# Minibinder substitutions against a TraR/DksA family regulator

The target was a TraR/DksA family transcriptional regulator from Desulfuromonadales.

Target sequence: MENTIREKLRKRLLISREDLLAEVREQVSEAAELRDEGSADVADAGLTDDLREKLHLMSERQRERIFSIDAALEKLDAGTYGLCAECEEPIDVHRLEAWPEARLCVACKQEQEQREKARRGPGQGTL

Starting binder: SKSKAKEMFEEIAEELEERGLKALSAMVKYFKDNPEEYKSLETLVSDMEHAFEAAEKLGEIYDAEDLEGIPKTPRDLAKMLWEAYQKAQQ

In silico complex, binder last:
């Protein structure tokens, strides 16, 4: 992978990360305003433990996305970015340009999906 | 034919890129070059969903009126590509 493309993808990952964190911050701020009708009071009032727990209650999707972004950034720093986490073959650049956080090639992603369907099927609800 | 389906996909990718939708264009180009890697529509839908999210995070604005004939949702775009490729194999 060319350094120019790698740095472009790094910048995109950093932007996506900041946008996600800003989205979470705005969600928390809006929740605080709805609970406390005065926004100025929120700024100086001791935020309750309830608000801190709401920060920890990021949606499952938001947590998965931040984890995937951070894993991709770690791989960029380590020089292993763009290798499939299962088979270690290069992930196509167009796939990474469409989805910089991609960890698996298409073949391995499909195998994981098939394994997840099989494990959730008839065996999980049986005693 | 497969070559006609790939020409259609290239035209879609070029239009998306002209409109600044680079993540979507990259996803269409990937499918154009590797359609046989997708064993199910669901995997293509999942990948397309990630491409739409990437475009949104980059501020790449999707102007629906200027993209007549190109679906506006990840599922519909994935389905359009998938069905065109499946027909081309007949």
């Amino acid at each position: 992978m060319e350094n120019t493309i790698r740095e472009k993808l790094r910048k995109r990952l950093l932007i996506s990360r900041e946008d996600l964190l800003a989205e979470v911050r705005e969600q928390v701020s809006e929740a605080a305003e709805l609970r406390d009708e005065g926004s100025a009071d929120v700024a100086d009032a001791g935020l309750t433990d309830d608000l801190r727990e709401k920060l920890h209650l990021m949606s499952e999707r938001q947590r998965e996305r931040i984890f995937s972004i951070d894993a991709a950034l770690e791989k960029l720093d380590a020089g292993t970015y763009g290798l499939c986490a299962e088979c270690e073959e290069p992930i196509d650049v167009h796939r990474l340009e469409a989805w910089p956080e991609a960890r698996l090639c298409v073949a391995c992603k499909q195998e994981q999906e098939q394994r997840e369907k099989a494990r959730r099927g008839p065996g999980q609800g049986t005693l | 034919s497969k070559s006609k389906a790939k020409e259609m996909f290239e035209e879609i990718a070029e239009e998306l890129e002209e409109r600044g939708l680079k993540a979507l264009s990259a996803m269409v180009k990937y499918f154009k070059d590797n359609p046989e890697e997708y064993k199910s529509l669901e995997t293509l839908v999942s990948d397309m969903e990630h491409a739409f999210e990437a475009a949104e995070k980059l501020g790449e604005i999707y102007d629906a009126e200027d993209l007549e004939g190109i679906p506006k949702t990840p599922r519909d775009l994935a389905k359009m590509l998938w069905e065109a490729y499946q027909k081309a194999q007949q």

Every structure and binding effect described here was computed rather than measured.

## The binder's loop and helix 3

The first substitution was p.Glu37Arg, and predicted binding held. This loop residue stopped touching the target's Val106 but kept its backbone hydrogen bond to Gln110, which needs no particular side chain. Glu37 stayed.

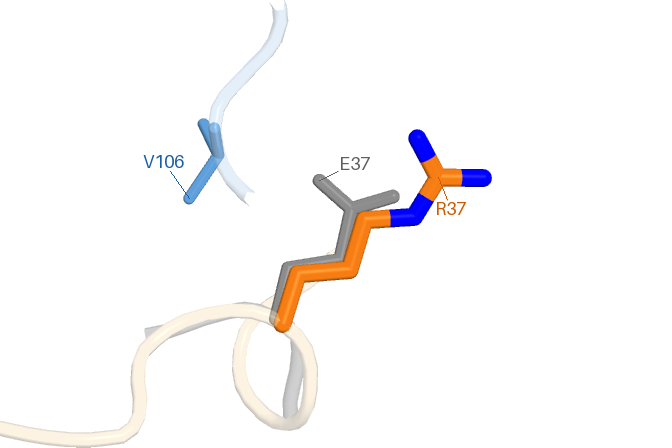
p.Glu37Arg beside Val106, with the old side chain gray, the new one orange and target residues blue. The close-ups each come from a single predicted structure, whose polar contacts are dashed; a bond that most other predictions lack is treated as absent in the text.

What p.Lys57Arg produced was tighter predicted binding. In helix 3, the lysine had only sat near the target's like-charged Arg65. Arginine kept that neighbor but also lay against Ser16 and Asp19 and formed salt bridges with Asp19 and Glu23, probably helped by its reach and broad guanidinium group. This became the running best.

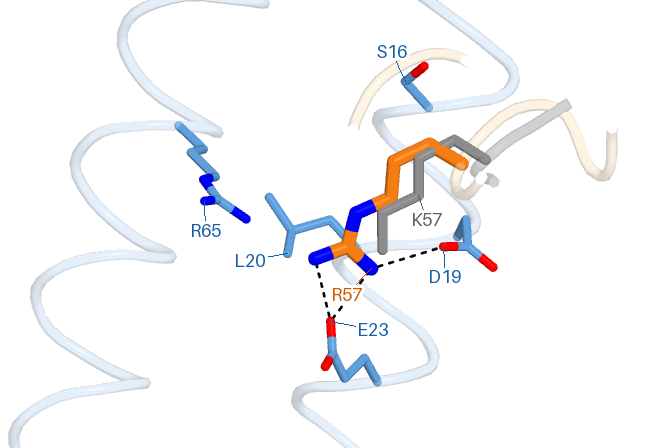
p.Lys57Arg with the target's Ser16, Asp19, Glu23 and Arg65.

When p.Ser40Tyr/p.Thr43Met/p.Glu53Tyr/p.Leu58Trp was introduced, the computed verdict was severe impairment. No reliable complex emerged, and the set was dropped. It removed side chains that had bonded to the target's Glu113 and Arg65 and added bulk throughout, but no single substitution could be blamed.

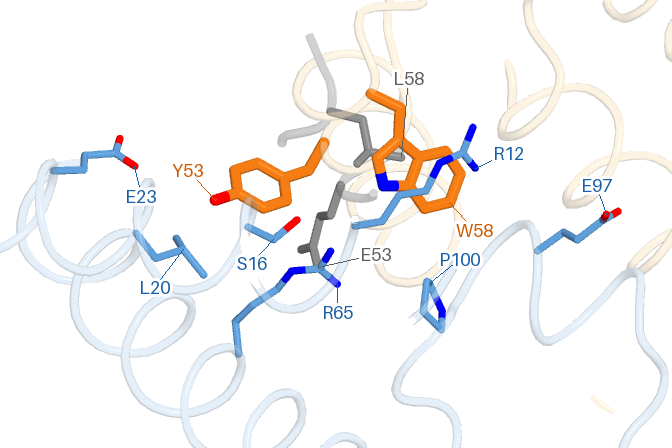
p.Leu58Trp and p.Glu53Tyr with the target's Arg12, Ser16 and Arg65.

With p.Ser46Thr in place, the binder underperformed the running best in the prediction. The helix 3 serine had hydrogen-bonded to the target's Lys109, whereas threonine only grazed Lys109 and Glu113. Its extra methyl may have turned the hydroxyl away, and Ser46 stayed.

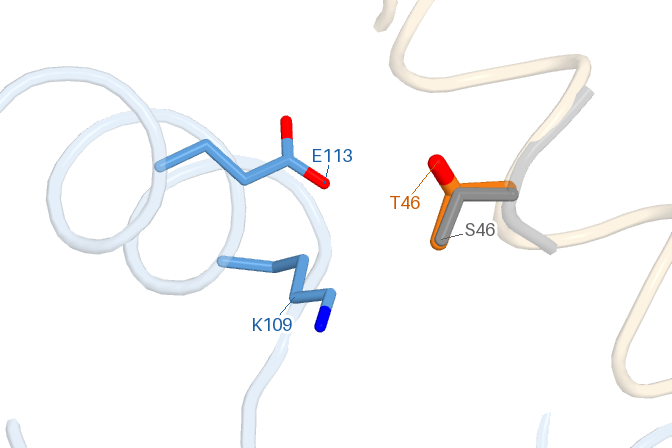
p.Ser46Thr beside the target's Lys109 and Glu113.

For p.Lys39Thr, modelled binding held steady. The loop kept its backbone bond to the target's Gln110, which gained hydrogen bonds from the threonine side chain and the backbone of binder Ser40. The binder's Arg57, however, rested less closely on the target's Asp19. The substitution was set aside.

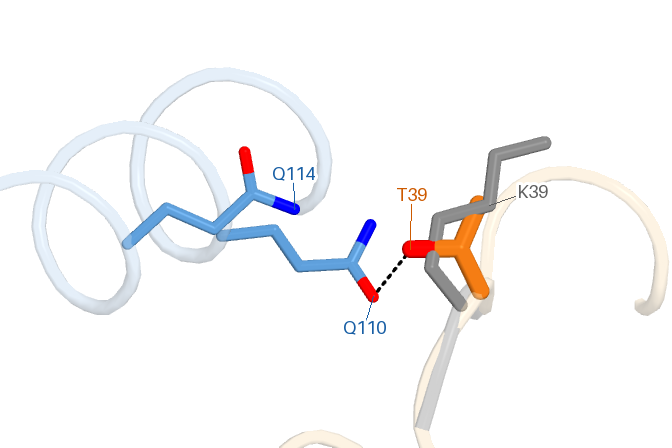
p.Lys39Thr with the target's Gln110 and Gln114.

## Around the target's Trp99 and Val106

The combination p.Met8Leu/p.Met27Ala/p.His50Asp/p.Arg57Asp produced weaker predicted binding and was discarded. Position 8 lay outside the interface, and position 27 shifted from the target's Ala98 to Trp99. Asp50 left Trp99 to pair with the target's Lys109, while Asp57 paired with Arg61 instead of Asp19 and Glu23. The binder's Glu53 also lost its bridge to the target's Arg65, so the new charge pairs apparently did not repay the rearrangement.

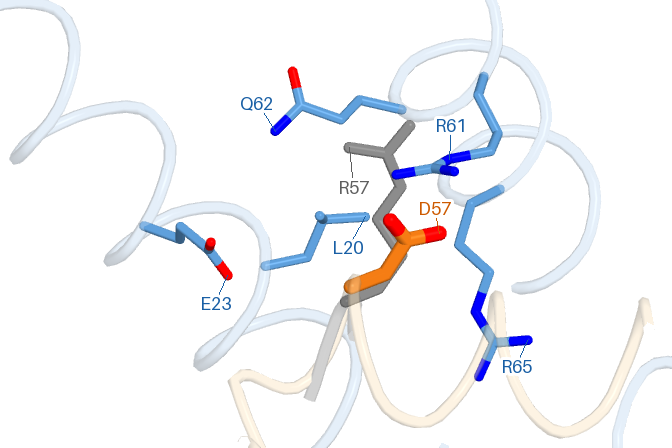
p.Arg57Asp near the target's Glu23, Arg61 and Arg65, with the old binder laid onto the new pose.

When p.Asn34His was introduced, the computed verdict was no change. In the loop, a glancing contact with the target's Asp92 became a hydrogen bond. An exposed bond competes with water, which may explain why it earned nothing. Asn34 stayed.

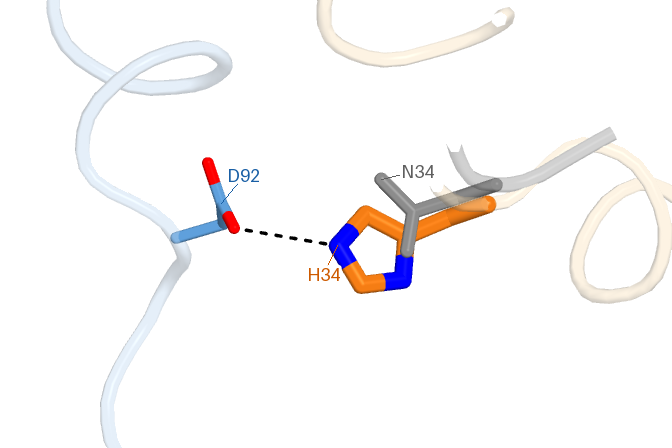
p.Asn34His beside the target's Asp92.

With p.Tyr38Gln in place, the binder fell far below the running best in the prediction. The loop tyrosine had rested on the target's Val106, and glutamine left no trustworthy binding pose. The ring probably covered that nonpolar spot and may have braced the loop, so it was retained.

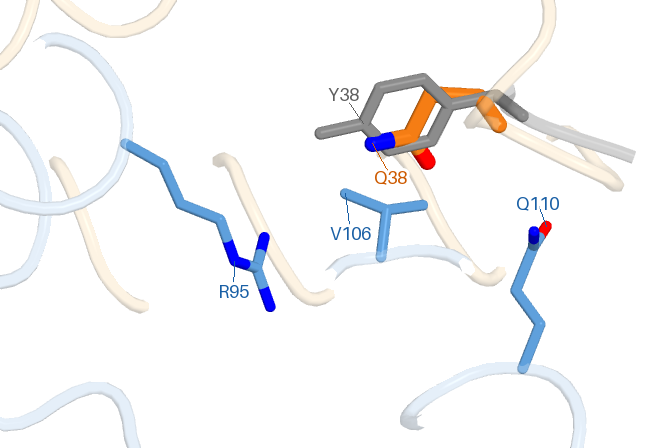
p.Tyr38Gln laid onto the earlier pose, with the target's Arg95, Val106 and Gln110.

For p.Ala26Tyr/p.Asp47Glu/p.His50Met/p.Leu58Asp, predicted binding worsened sharply. The model could not place this binder with confidence, and the set was dropped. Tyrosine may have been too large where the helix 2 alanine met the target's Glu97 and Ala98. However, binder Asp47's bridges to the target's Arg95 and Lys109 were also at stake, and the causes could not be separated.

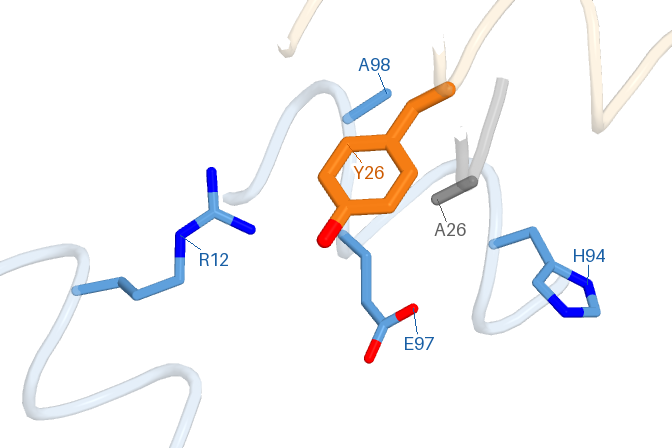
p.Ala26Tyr with the target's His94, Glu97 and Ala98.

On its own, p.His50Phe produced much weaker predicted binding. The helix 3 histidine had lain against the target's Trp99, and phenylalanine gave no dependable complex. Aromatic character was evidently not enough, perhaps because the site suited a smaller, polar group. His50 stayed.

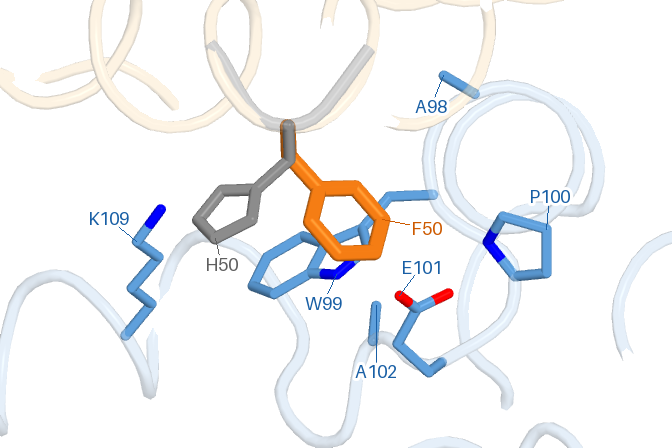
p.His50Phe laid onto the earlier pose, with the target's Trp99, Pro100 and Lys109.

## Opposite the target's Asp92 and Arg65

When p.Tyr30Asp was introduced, the computed verdict was impairment. The helix 2 tyrosine had spanned the target's Asp92, His94, Arg95 and Val106. Aspartate still touched His94 and Arg95, but lost Val106 and put a negative charge beside Asp92. Lost coverage and repulsion probably both contributed, and it was discarded.

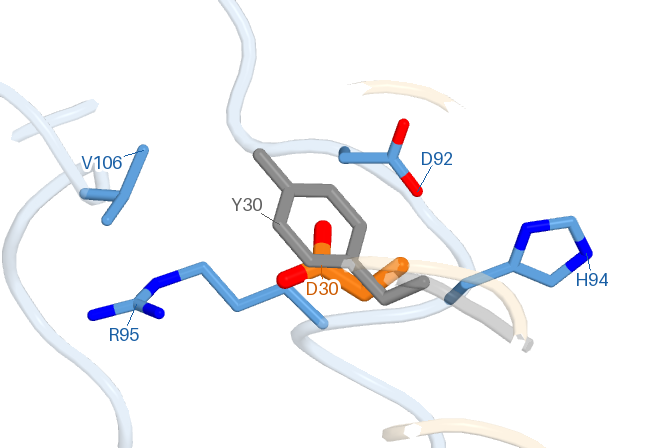
p.Tyr30Asp with the target's Asp92, His94, Arg95 and Val106.

With p.Glu53Ala in place, the binder was predicted to underperform the running best. Alanine could not replace the glutamate's salt bridge to the target's Arg65, and binder Arg57 lost its own bridge to the target's Asp19. Glu53, which stayed, may therefore have helped position its helix 3 neighbor.

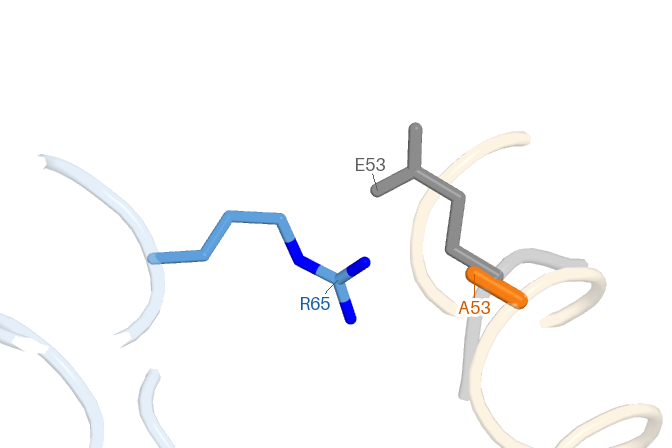
p.Glu53Ala opposite the target's Arg65.

For p.Glu18Lys/p.Met27Leu/p.Ala54Asn/p.Arg57Lys, predicted binding held. Position 18 stayed clear of the target, and Leu27 preserved the contact with its Ala98. Asn54 gained hydrogen bonds to the target backbone at Glu97 and Ala98, while Lys57 kept the Glu23 bridge but lost Ser16 and Asp19. Gains and losses may have cancelled, and none of the set was kept.

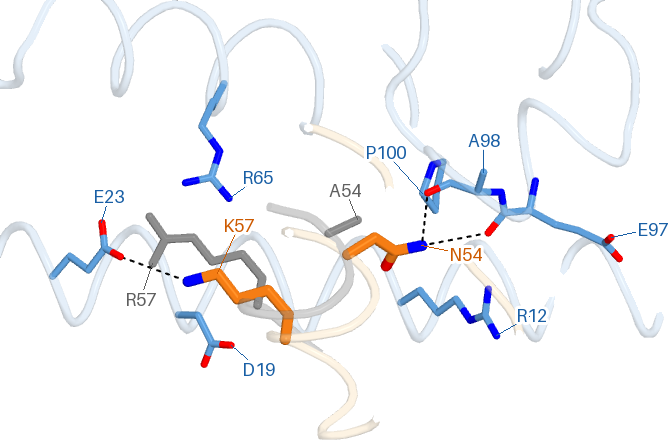
p.Arg57Lys and p.Ala54Asn with the target's Asp19, Glu23, Glu97 and Ala98.

What p.Ala26Tyr/p.Glu37Val/p.Tyr38Met/p.Arg57Tyr produced was far weaker predicted binding. No credible pose remained to inspect. The set removed both the ring over the target's Val106 and the charge facing Asp19 and Glu23, and again enlarged binder position 26. Any of these could have mattered, and all were dropped.

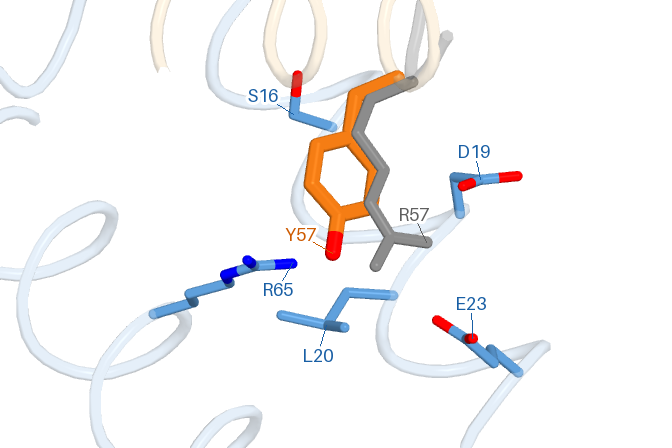
p.Arg57Tyr laid onto the earlier pose, with the target's Asp19, Glu23 and Arg65.

## Along the binder's helices 2 and 3

When p.Ala23Met/p.Tyr30Phe/p.Lys39Thr/p.Ser46Asp was introduced, the computed verdict was improvement. In helix 2, alanine had scarcely reached the target, whereas Met23 settled against its Arg12, Ala98 and Pro100. Phe30 kept the tyrosine's contacts without the hydroxyl, and Thr39 again bonded to the target's Gln110. Asp46 turned the hydrogen bond with the target's Lys109 into a salt bridge, despite Glu113 nearby.

All were carried into the new running best. Thr39 had been neutral alone, making the methionine's packing and the new charge pair plausible contributors, though neither was isolated.

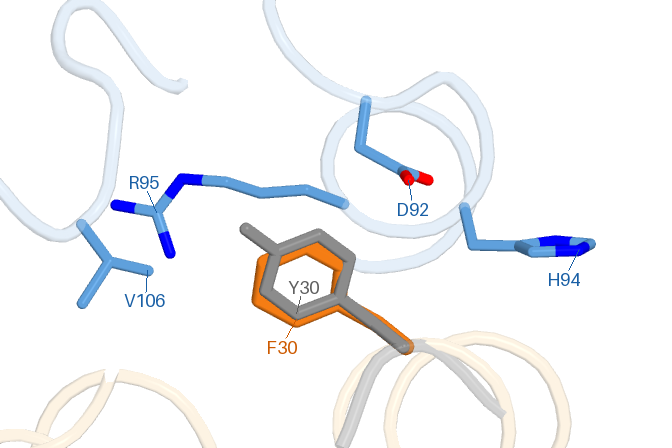
p.Tyr30Phe with the target's Asp92, His94, Arg95 and Val106.

With p.His50Asn in place, the binder matched the running best in the prediction. Asparagine kept the contact with the target's Trp99, and binder Ala51 came to touch the target's Ala98. Given the phenylalanine result, compact polar character seemed more useful here than a ring. His50 was retained.

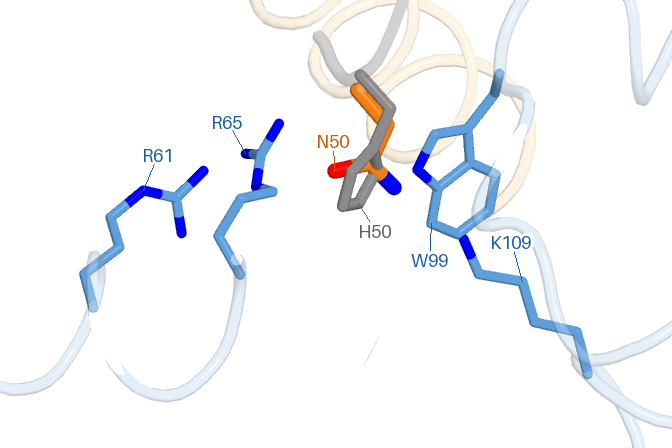
p.His50Asn with the target's Arg65, Trp99 and Lys109.

For p.Ala26Pro, predicted binding worsened. Proline kept the alanine's contacts with the target's Glu97 and Ala98 and added His94, although binder Asn34 lost a hydrogen bond to the target's Asp92. The contacts explained little, but proline lacks a backbone NH and may have strained helix 2. Ala26 stayed.

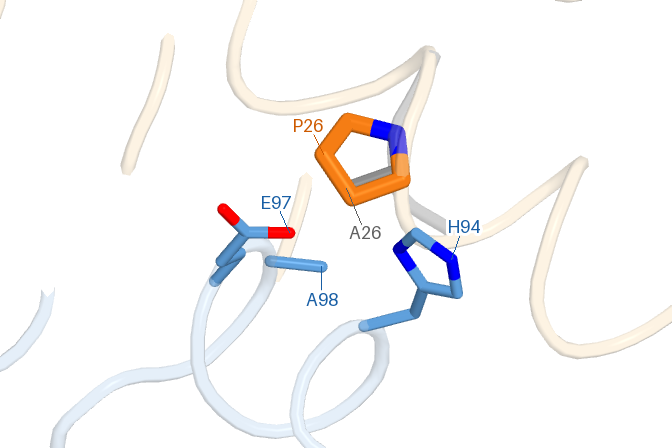
p.Ala26Pro with the target's His94, Glu97 and Ala98.

What p.Leu58Asn produced was tighter predicted binding. The helix 3 leucine had rested on the target's Arg12 and Ile15. Asparagine preserved both contacts and added hydrogen bonds to Ser16 and the Arg12 backbone, suggesting that its amide satisfied polar groups that leucine could not. It was carried forward.

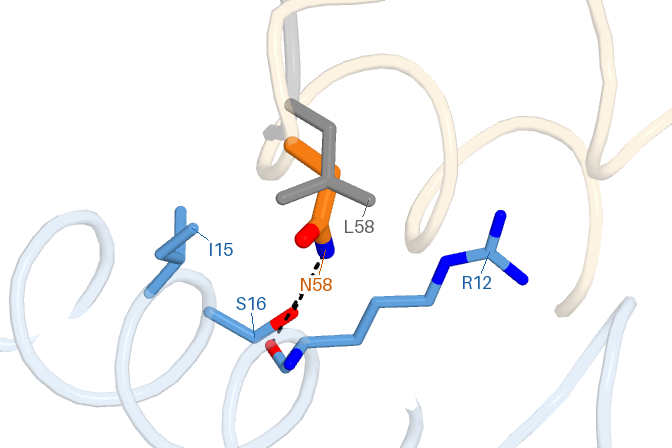
p.Leu58Asn with the target's Arg12, Ile15 and Ser16.

## The whole interface

The best design overall carried p.Ala23Met/p.Tyr30Phe/p.Lys39Thr/p.Ser46Asp/p.Lys57Arg/p.Leu58Asn. It was predicted to bind far better than the starting binder, with a confidently modelled interface.

Final binder: SKSKAKEMFEEIAEELEERGLKMLSAMVKFFKDNPEEYTSLETLVDDMEHAFEAAERNGEIYDAEDLEGIPKTPRDLAKMLWEAYQKAQQ

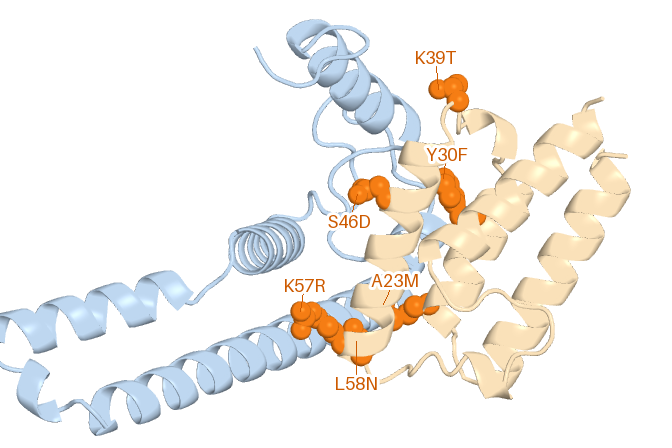
The final complex, with the target pale blue, the binder pale orange and side chains differing from the start as orange spheres.

On helix 2 and the loop, the predictions favored nonpolar coverage: an aromatic ring at binder position 30 over the target's His94, Arg95 and Val106, Tyr38 on Val106, and a small alanine at 26. Met23 fitted too, though it was tested only in combination. The loop held the target's Gln110 largely through its backbone, and positions 34, 37 and 39 tolerated the single substitutions tried.

On helix 3, they favored matched polar groups: Arg57 facing the target's Asp19 and Glu23, Glu53 facing Arg61 and Arg65, and Asn58 beside Arg12 and Ser16. The best design also set Asp46 and Asp47 against the target's Lys109, while position 50 suited histidine or asparagine beside Trp99.

The predictions argued against proline at binder position 26, aspartate at 30, glutamine at 38, threonine at 46, phenylalanine at 50 and removal of the carboxylate at 53.